# Shaping a minibinder against an exonuclease domain-containing protein

The binder covered a surface made of helices, loops and a short stretch of strand on an exonuclease domain-containing protein from Sphaerotilaceae. Aromatic side chains lay there alongside acidic and basic ones.

Target sequence: MSVAVLPAASPVLAPTILDLEASGFGRGSYPIEIGFVEAGGLPFCSLIQPAPEWEHWDEGAEALHGITRELLLRHGRPREWVVDELNHRLAGQTVYSDSWGHDYPWMSKLFDSVGRLPRFRIEDLRRLLSEDEALRWNAVQQEVRAEAKLRRHRASADAKVLQMTLMRLKHGPLTPTASLDGRSPGDFGNCG

Starting binder, 63 residues: EKLSLTDFPPLKKPYLFISKKVYIEIMLLRDEDGKKYVAIIVQDKEKGSYILPIKPLEEVLKQ

Modelled complex:
């Protein structure tokens, strides 16, 4: 005869994941797109119109992210607007990135360019992983990507894949929601 | 003056050290003149993320 009731599993809120695309690697490189996903799953992203003195451009990076300099100049949002939106949406949060070593300096460059301080912290998502989860990360991420059928790198889509990978590691496979992609497939590079 | 990870393309995938307390990435980098550097990025479970000063490879090898 059983004398105990098993505890119910509690959901853990997904951490906010942030991702950046840049003009490439190199001196003078700068962020060109920022995206994030909070708990609740709806993506946000924006192209970032470069400062006039931001002239770096890497054709190899363009081949990867699919954002031309023409698209960036035409559809990028003002840096001040992007920074203020980030602070508004993310104030008081710690957000997580899979490439803190690059995303932190690029984020700092953006904020410095408009004389603002971030109202949120950025950390590497590997801080959230156990040793076993870190070792399994790549395999689980590959599973998530295959199931999501994401076609190209976009900052918000990449942030969503990272968030789903983390949650699968923490809680095992879950029934996927239908909202893995952004709102408009043809508009992935212009999220503002 | 101060080197940033974003200044350089990586030469290859990072070397990884994974433990209960830290996750460490060791990256080889090359500048446009071909000089090589080492970057060490630390994800400390308690102290947060940080990067050690980026150093020329030759200095690292001398200890």
């Amino acid at each position: 005869m059983s004398v105990a009731v098993l505890p119910a599993a509690s959901p853990v809120l997904a951490p906010t994941i942030l991702d950046l695309e840049a003009s490439g690697f190199g001196r003078g490189s700068y962020p060109i797109e920022i995206g994030f996903v909070e708990a609740g799953g709806l993506p946000f992203c924006s192209l970032i119109q470069p400062a006039p003195e931001w002239e770096h451009w890497d054709e190899g990076a363009e081949a990867l992210h699919g954002i031309t300099r023409e698209l960036l100049l035409r559809h990028g949002r003002p840096r001040e607007w992007v920074v203020d939106e980030l602070n508004h949406r993310l104030a008081g949060q710690t957000v997580y990135s899979d490439s803190w070593g690059h995303d932190y300096p690029w984020m700092s460059k953006l904020f410095d360019s408009v004389g603002r301080l971030p109202r949120f912290r950025i950390e590497d998502l590997r801080r959230l992983l156990s040793e076993d989860e870190a070792l399994r990360w790549n395999a689980v991420q590959q599973e998530v990507r295959a199931e999501a059928k994401l076609r190209r790198h976009r900052a918000s889509a990449d942030a969503k894949v990272l968030q789903m990978t983390l949650m699968r590691l923490k809680h095992g496979p879950l029934t996927p929601t239908a909202s893995l992609d952004g709102r408009s497939p043809g508009d992935f590079g212009n999220c503002g | 003056e101060k080197l940033s990870l974003t200044d350089f393309p990586p030469l290859k995938k990072p070397y990884l050290f994974i433990s209960k307390k830290v996750y460490i990435e060791i990256m080889l980098l090359r500048d446009e003149d071909g000089k090589k550097y080492v970057a060490i990025i630390v994800q400390d479970k308690e102290k947060g993320s940080y990067i050690l000063p980026i150093k020329p490879l030759e200095e690292v090898l001398k200890q």

All structures and binding effects described here came from computational prediction, with no laboratory measurement behind them. Each variant was built on the baseline, the best design up to that point, and compared with it. Mutations always refer to the binder.

## Q43->R and Y50->Q

Binder Q43, in strand 3, rested against target D124, while Y50, in strand 4, only grazed target W100. The variant ranked far worse, and the model could not place it reliably. Although arginine can pair with aspartate, it may have been repelled here by the target's nearby R126 and R127.

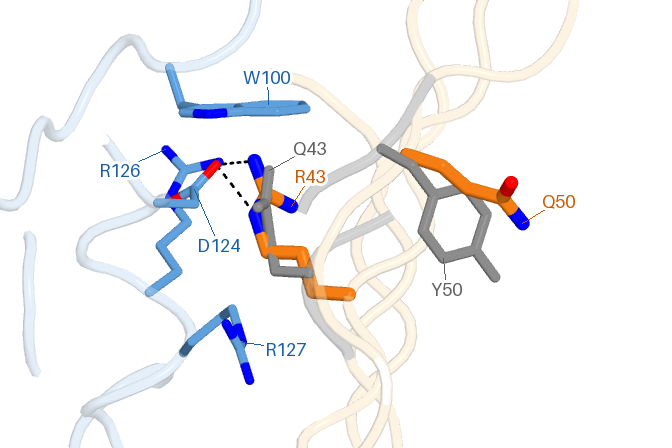
Q43->R and Y50->Q near target W100, D124, R126 and R127, with old side chains in gray, new ones in orange and target residues in blue. Throughout, dashed lines are the polar contacts of just the one model drawn; only those that persist from model to model count as bonds in the text.

## L5->P and E32->D

Both positions lay in binder loops: L5 touched target G101 and H102, and E32 formed a salt bridge with target R27. The ranking was essentially unchanged, so the baseline stayed.

P5 touched only G101, and the shorter D32 lost the bridge. Possibly in compensation, binder E1 paired with R27, binder D7 made a backbone hydrogen bond to it, and binder M27 reached H102.

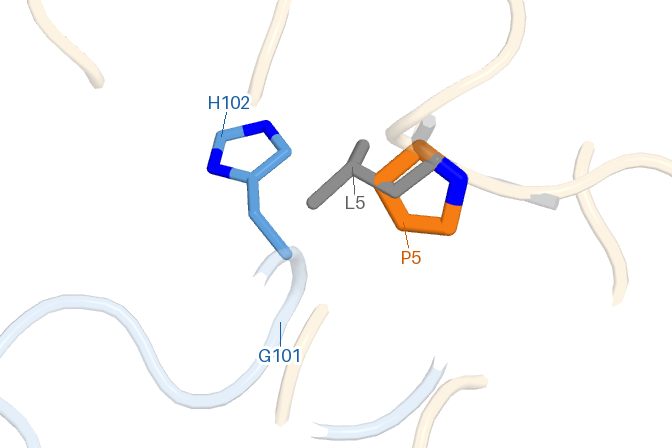
L5->P beside target G101 and H102.

## T6->L and S49->N

The binder's loop residue T6 hydrogen-bonded through its backbone to target G26 and S29 and nestled against H102, P105 and W106. S49, in strand 4, touched target W100 and hydrogen-bonded to E123 and the D124 backbone.

The pair was predicted to weaken binding greatly, leaving no dependable pose. Either larger side chain might have crowded a closely fitted site.

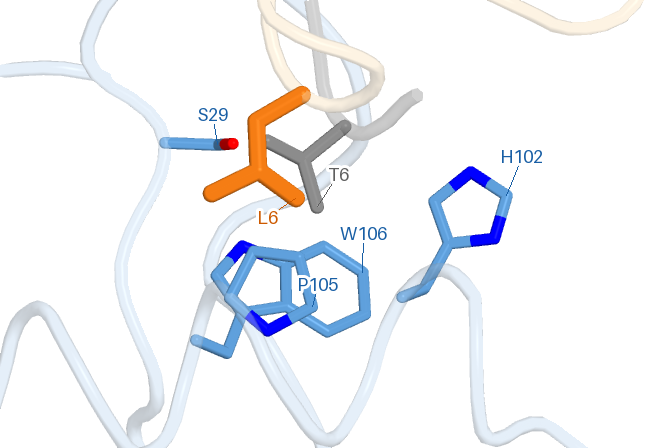
T6->L among target S29, H102, P105 and W106.

## L5->N and P9->S

Binder L5 lay against target G101 and H102, and P9, in the same loop, against target F25. This variant came out far behind in the prediction, its placement uncertain. Both mutations made nonpolar contacts polar, and serine may also have loosened the loop.

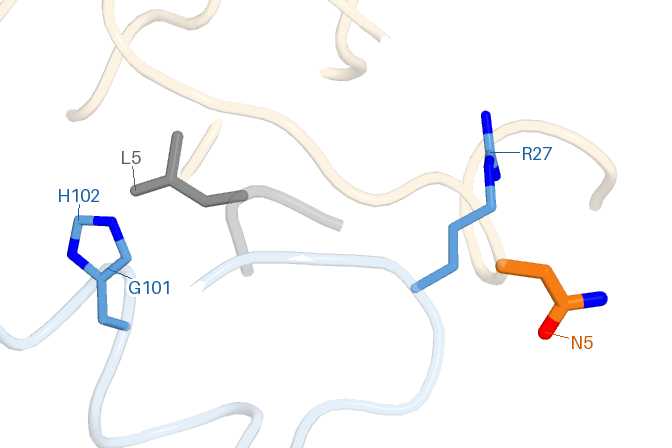
L5->N, overlaid on the earlier design's pose, with target R27, G101 and H102.

## D44->S and K45->L

Binder D44, ending strand 3, and the loop residue K45 both hydrogen-bonded to target R127 through their backbones. K45 also lay along R127 and bonded to the target's L129 backbone. The modelled interface deteriorated sharply.

The backbone bonds to R127 survived, but L45 made neither of lysine's other contacts. Binder I18 left target A134 and binder I51 left target W100, suggesting a wider shift that a new bond from binder Q43 to target D124 did not offset.

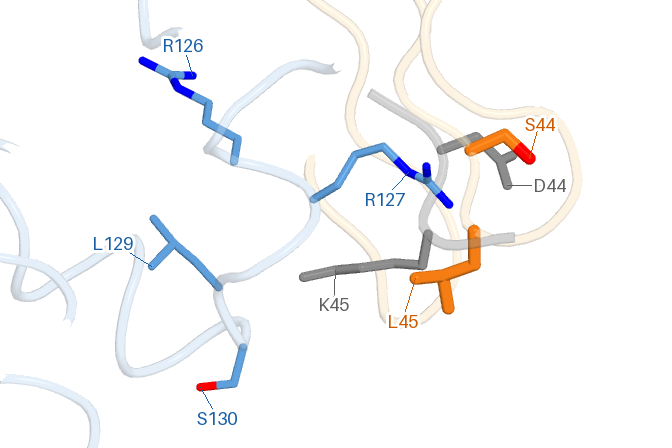
K45->L and D44->S near target R126, R127, L129 and S130.

## S19->A and I51->K

In a binder loop, S19 skimmed target E131, while I51, in strand 4, sat against target W100. The variant ranked worse. A19 remained as peripheral as serine, but K51 kept only faint contact with W100. Losing a branched hydrophobic partner for that ring was the likelier cost.

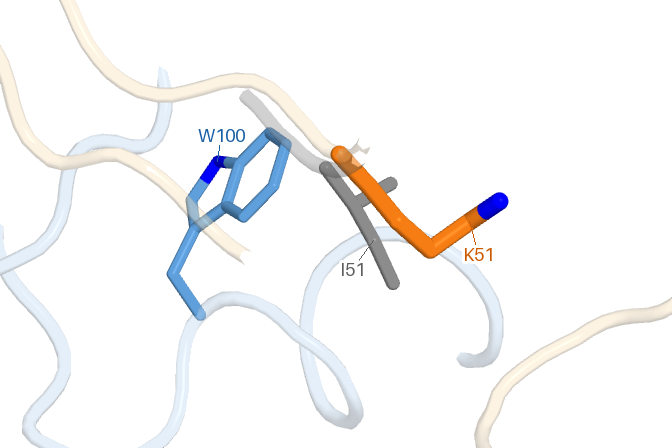
I51->K beside target W100.

## L5->H and Y23->Q

Binder L5 contacted target G101 and H102. Y23, in strand 2, hydrogen-bonded to target R126 and leaned on both it and A134. Predicted binding diminished steeply, and no trustworthy pose emerged. Lost nonpolar surface at either position could have been responsible.

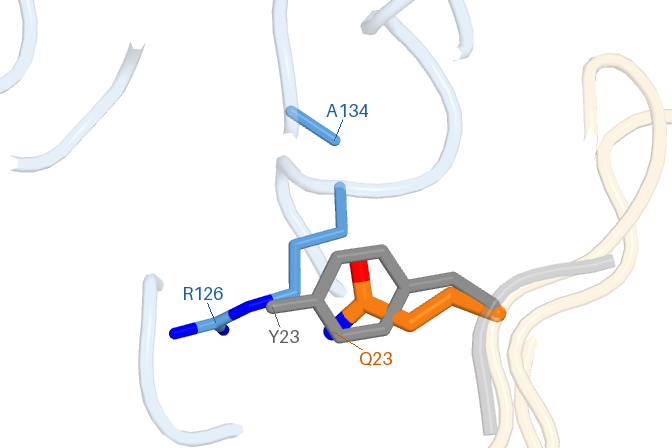
Y23->Q, overlaid on the earlier design's pose, with target R126 and A134.

## Y23->W and D44->N

These mutations replaced the binder tyrosine lying on target R126 and A134 and the aspartate whose backbone bonded to target R127. The design came out behind in the prediction.

W23 still touched both residues but lacked the hydrogen bond, and N44 kept its backbone bond. Contacts vanished between binder I18 and target A134, binder S49 and the target's D124 backbone, and binder I51 and target W100. The bulkier ring or the lost charge may have shifted the binder's sheet.

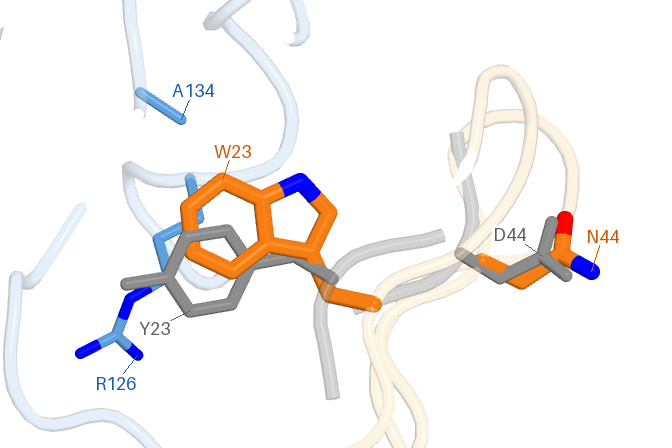
Y23->W and D44->N with target R126 and A134.

## Q43->R and Y50->R

Binder Q43 touched target D124, and Y50 lay at the fringe of target W100. With arginine at both positions, the variant ranked far worse and could not be placed with confidence. Q43->R was common to both failures involving this pair of positions, which pointed to it without isolating it.

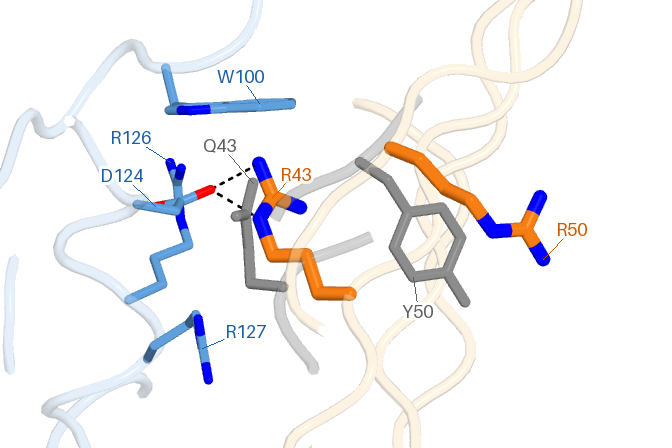
Q43->R and Y50->R near target W100, D124, R126 and R127.

## K20->Y and D44->E

The binder's loop residue K20 brushed target E131, and D44 made its backbone bond to target R127. Together the mutations were predicted to weaken binding substantially.

Both contacts persisted, and binder Q43 even gained a hydrogen bond to target D124 and contact with R127. The contacts did not explain the drop, though every D44 replacement had now accompanied a decline.

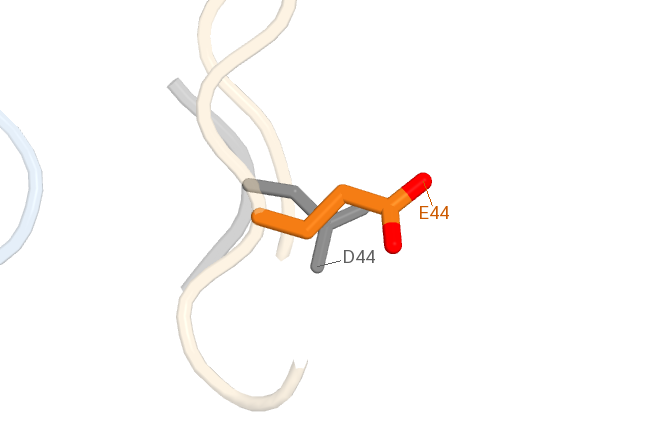
D44->E, with no target residue near enough to be drawn.

## L5->P and Q43->I

Binder L5 met target G101 and H102, and Q43 met target D124. The modelled interface improved greatly, and this variant became the baseline.

I43 touched R127 as well as D124. Isoleucine suits a strand and could lie against the hydrocarbon portions of these charged side chains. P5 kept only G101, while binder D7 bonded to the target's R27 backbone, binder F8 reached R27 and binder M27 reached H102. Binder S49 lost its bond to D124.

Because L5->P had been neutral alongside E32->D, Q43->I probably contributed much of the gain, although it was never tried alone.

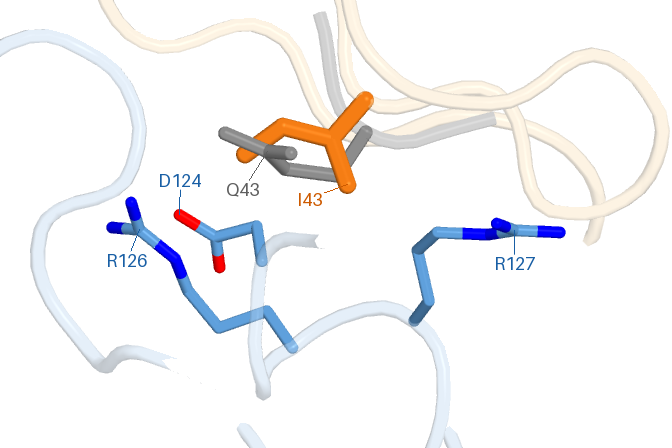
Q43->I against target D124, R126 and R127.

## L3->I and T6->A

In the binder's opening loop, L3 grazed target R27, while T6 bonded to target G26 and S29 and touched H102, P105 and W106. The variant ranked worse than the new baseline.

I3 made no lasting contact. A6 kept the backbone bonds and W106 but lost H102 and P105, and binder F8 and P9 slipped off target R27 and F25, respectively. Although binder S4 reached P105, alanine seemed too small for the site.

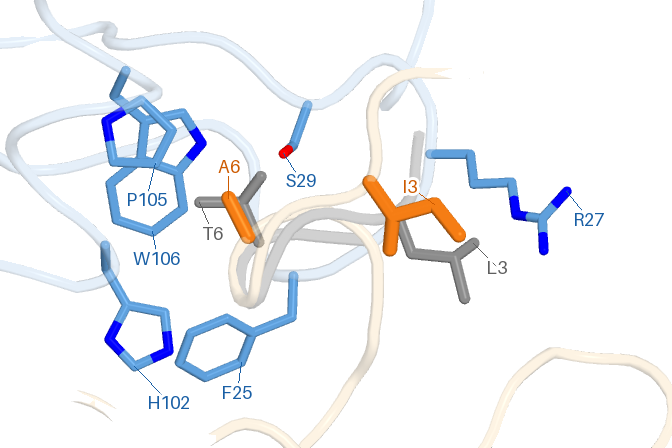
T6->A and L3->I with target F25, R27, S29, H102, P105 and W106.

## M27->K and I51->M

Binder M27, in strand 2, rested on target H102, and I51 on target W100. These changes were predicted to diminish binding.

K27 hydrogen-bonded to H102, but M51 only skimmed W100, and binder P5, F8 and P9 lost their target contacts. New hydrogen bonds apparently did not repay the lost packing. Like lysine earlier, unbranched methionine did not hold position 51 against the ring.

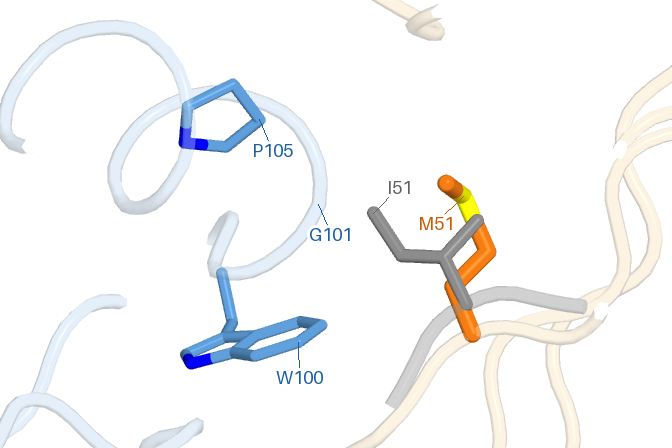
I51->M near target W100, G101 and P105.

## Y23->M and I41->F

In this baseline, binder Y23 lay on target R126 and A134 and hydrogen-bonded to the target's L129 and S130 backbone. I41, in strand 3, touched target W100. The modelled interface deteriorated.

M23 contacted R126, L129 and A134 without those bonds. F41 met target G101 instead of W100, while binder P5 lost G101 and binder I51 lost W100. The larger residue at 41 may have displaced its neighbors, though losing the ring at 23 could also have mattered.

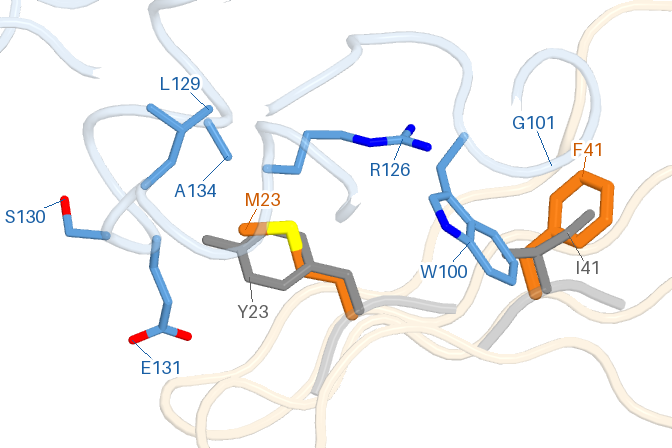
Y23->M and I41->F with target W100, G101, R126, L129, S130 and A134.

## Y23->F and Y50->R

Binder Y23 touched target R126 and A134 and bonded to the L129 and S130 backbone, while Y50 had only marginal contact with target W100. The pair was predicted to strengthen binding and was carried into the baseline.

F23 lay against R126, L129 and A134, suggesting that a ring of this size mattered more than the hydroxyl. R50 stayed marginal, and binder I51 gained target P105. Credit could not be divided, but the tolerance of R50 here further implicated Q43->R in the earlier failure.

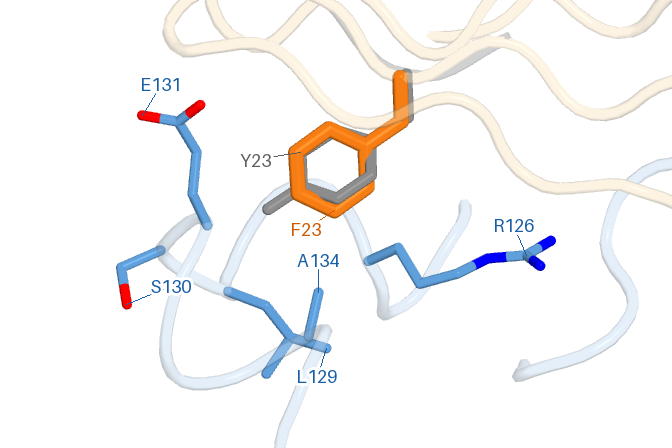
Y23->F with target R126, L129, S130, E131 and A134.

## E1->Y and L16->Y

The binder's terminal E1 formed a salt bridge with target R27, and L16, in strand 1, lay against target R126. This variant came out behind in the prediction.

Y1 found no stable partner, and Y16 scarcely reached R126. Binder E25 lost its salt bridge to R126, while binder I18 and F23 lost target L135 and L129, respectively. Removing the charge or crowding the R126 site could each have hurt.

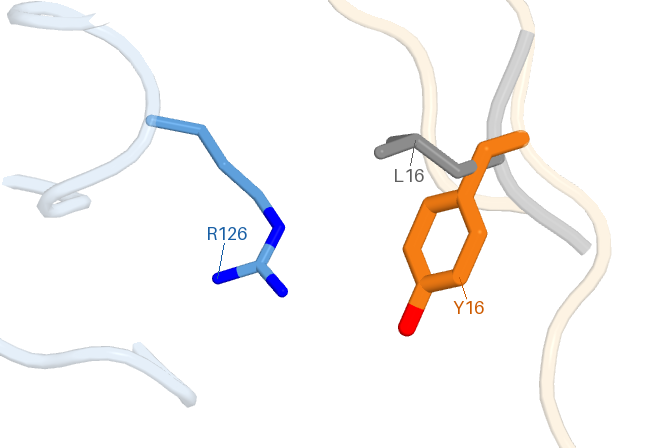
L16->Y beside target R126.

## P5->L and E32->D

Binder P5 touched target G101, whereas E32 no longer had a steady partner. The variant ranked worse.

L5 regained H102 and D32 stayed free, but binder D7 lost its backbone bond to target R27 and binder L16 left target R126. The D7 bond had appeared both times proline was introduced, suggesting that proline helped shape the loop.

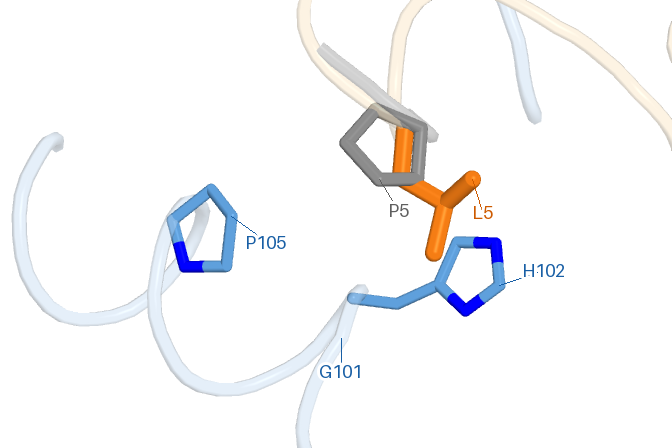
P5->L near target G101, H102 and P105.

## The best design

The best design carried L5->P, Y23->F, Q43->I and Y50->R. It ranked far better than the start, with a confidently predicted interface.

Final sequence: EKLSPTDFPPLKKPYLFISKKVFIEIMLLRDEDGKKYVAIIVIDKEKGSRILPIKPLEEVLKQ

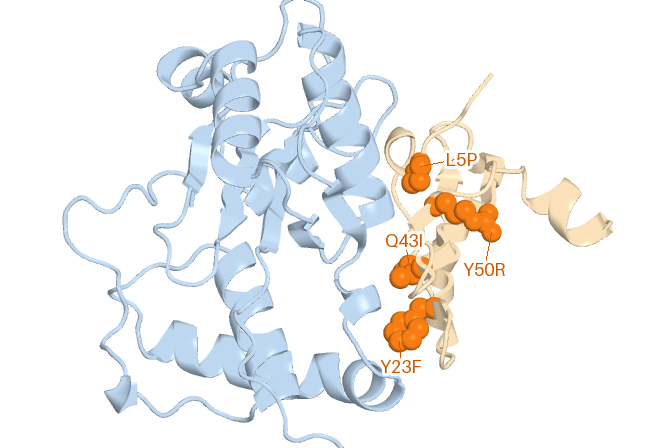
The final complex, with the target in pale blue, the binder in pale orange and the changed side chains as orange spheres.

## What this target wants from a binder

Around the target's R126, R127 and A134, the predictions favored nonpolar binder side chains: isoleucine at 43 and phenylalanine at 23, supported by L16 and I18. Binder D44 and K45 supplied backbone bonds to R127. Target W100 was best served by the branched binder residues I41 and I51, with small, polar S49 bonding to neighboring target E123.

In the binder's opening loop, the predictions favored proline at 5, threonine at 6 against target H102, P105 and W106, proline at 9 on target F25, and glutamate at 1 facing target R27.

Since mutations came in pairs, the cautions remained inferences. The predictions disfavored arginine at 43, polar residues at 5, resizing T6, replacing D44, unbranched side chains at 51, and bulky rings at 16 or 41. They favored close packing, even beside charged target residues, over extra hydrogen bonds gained at its expense.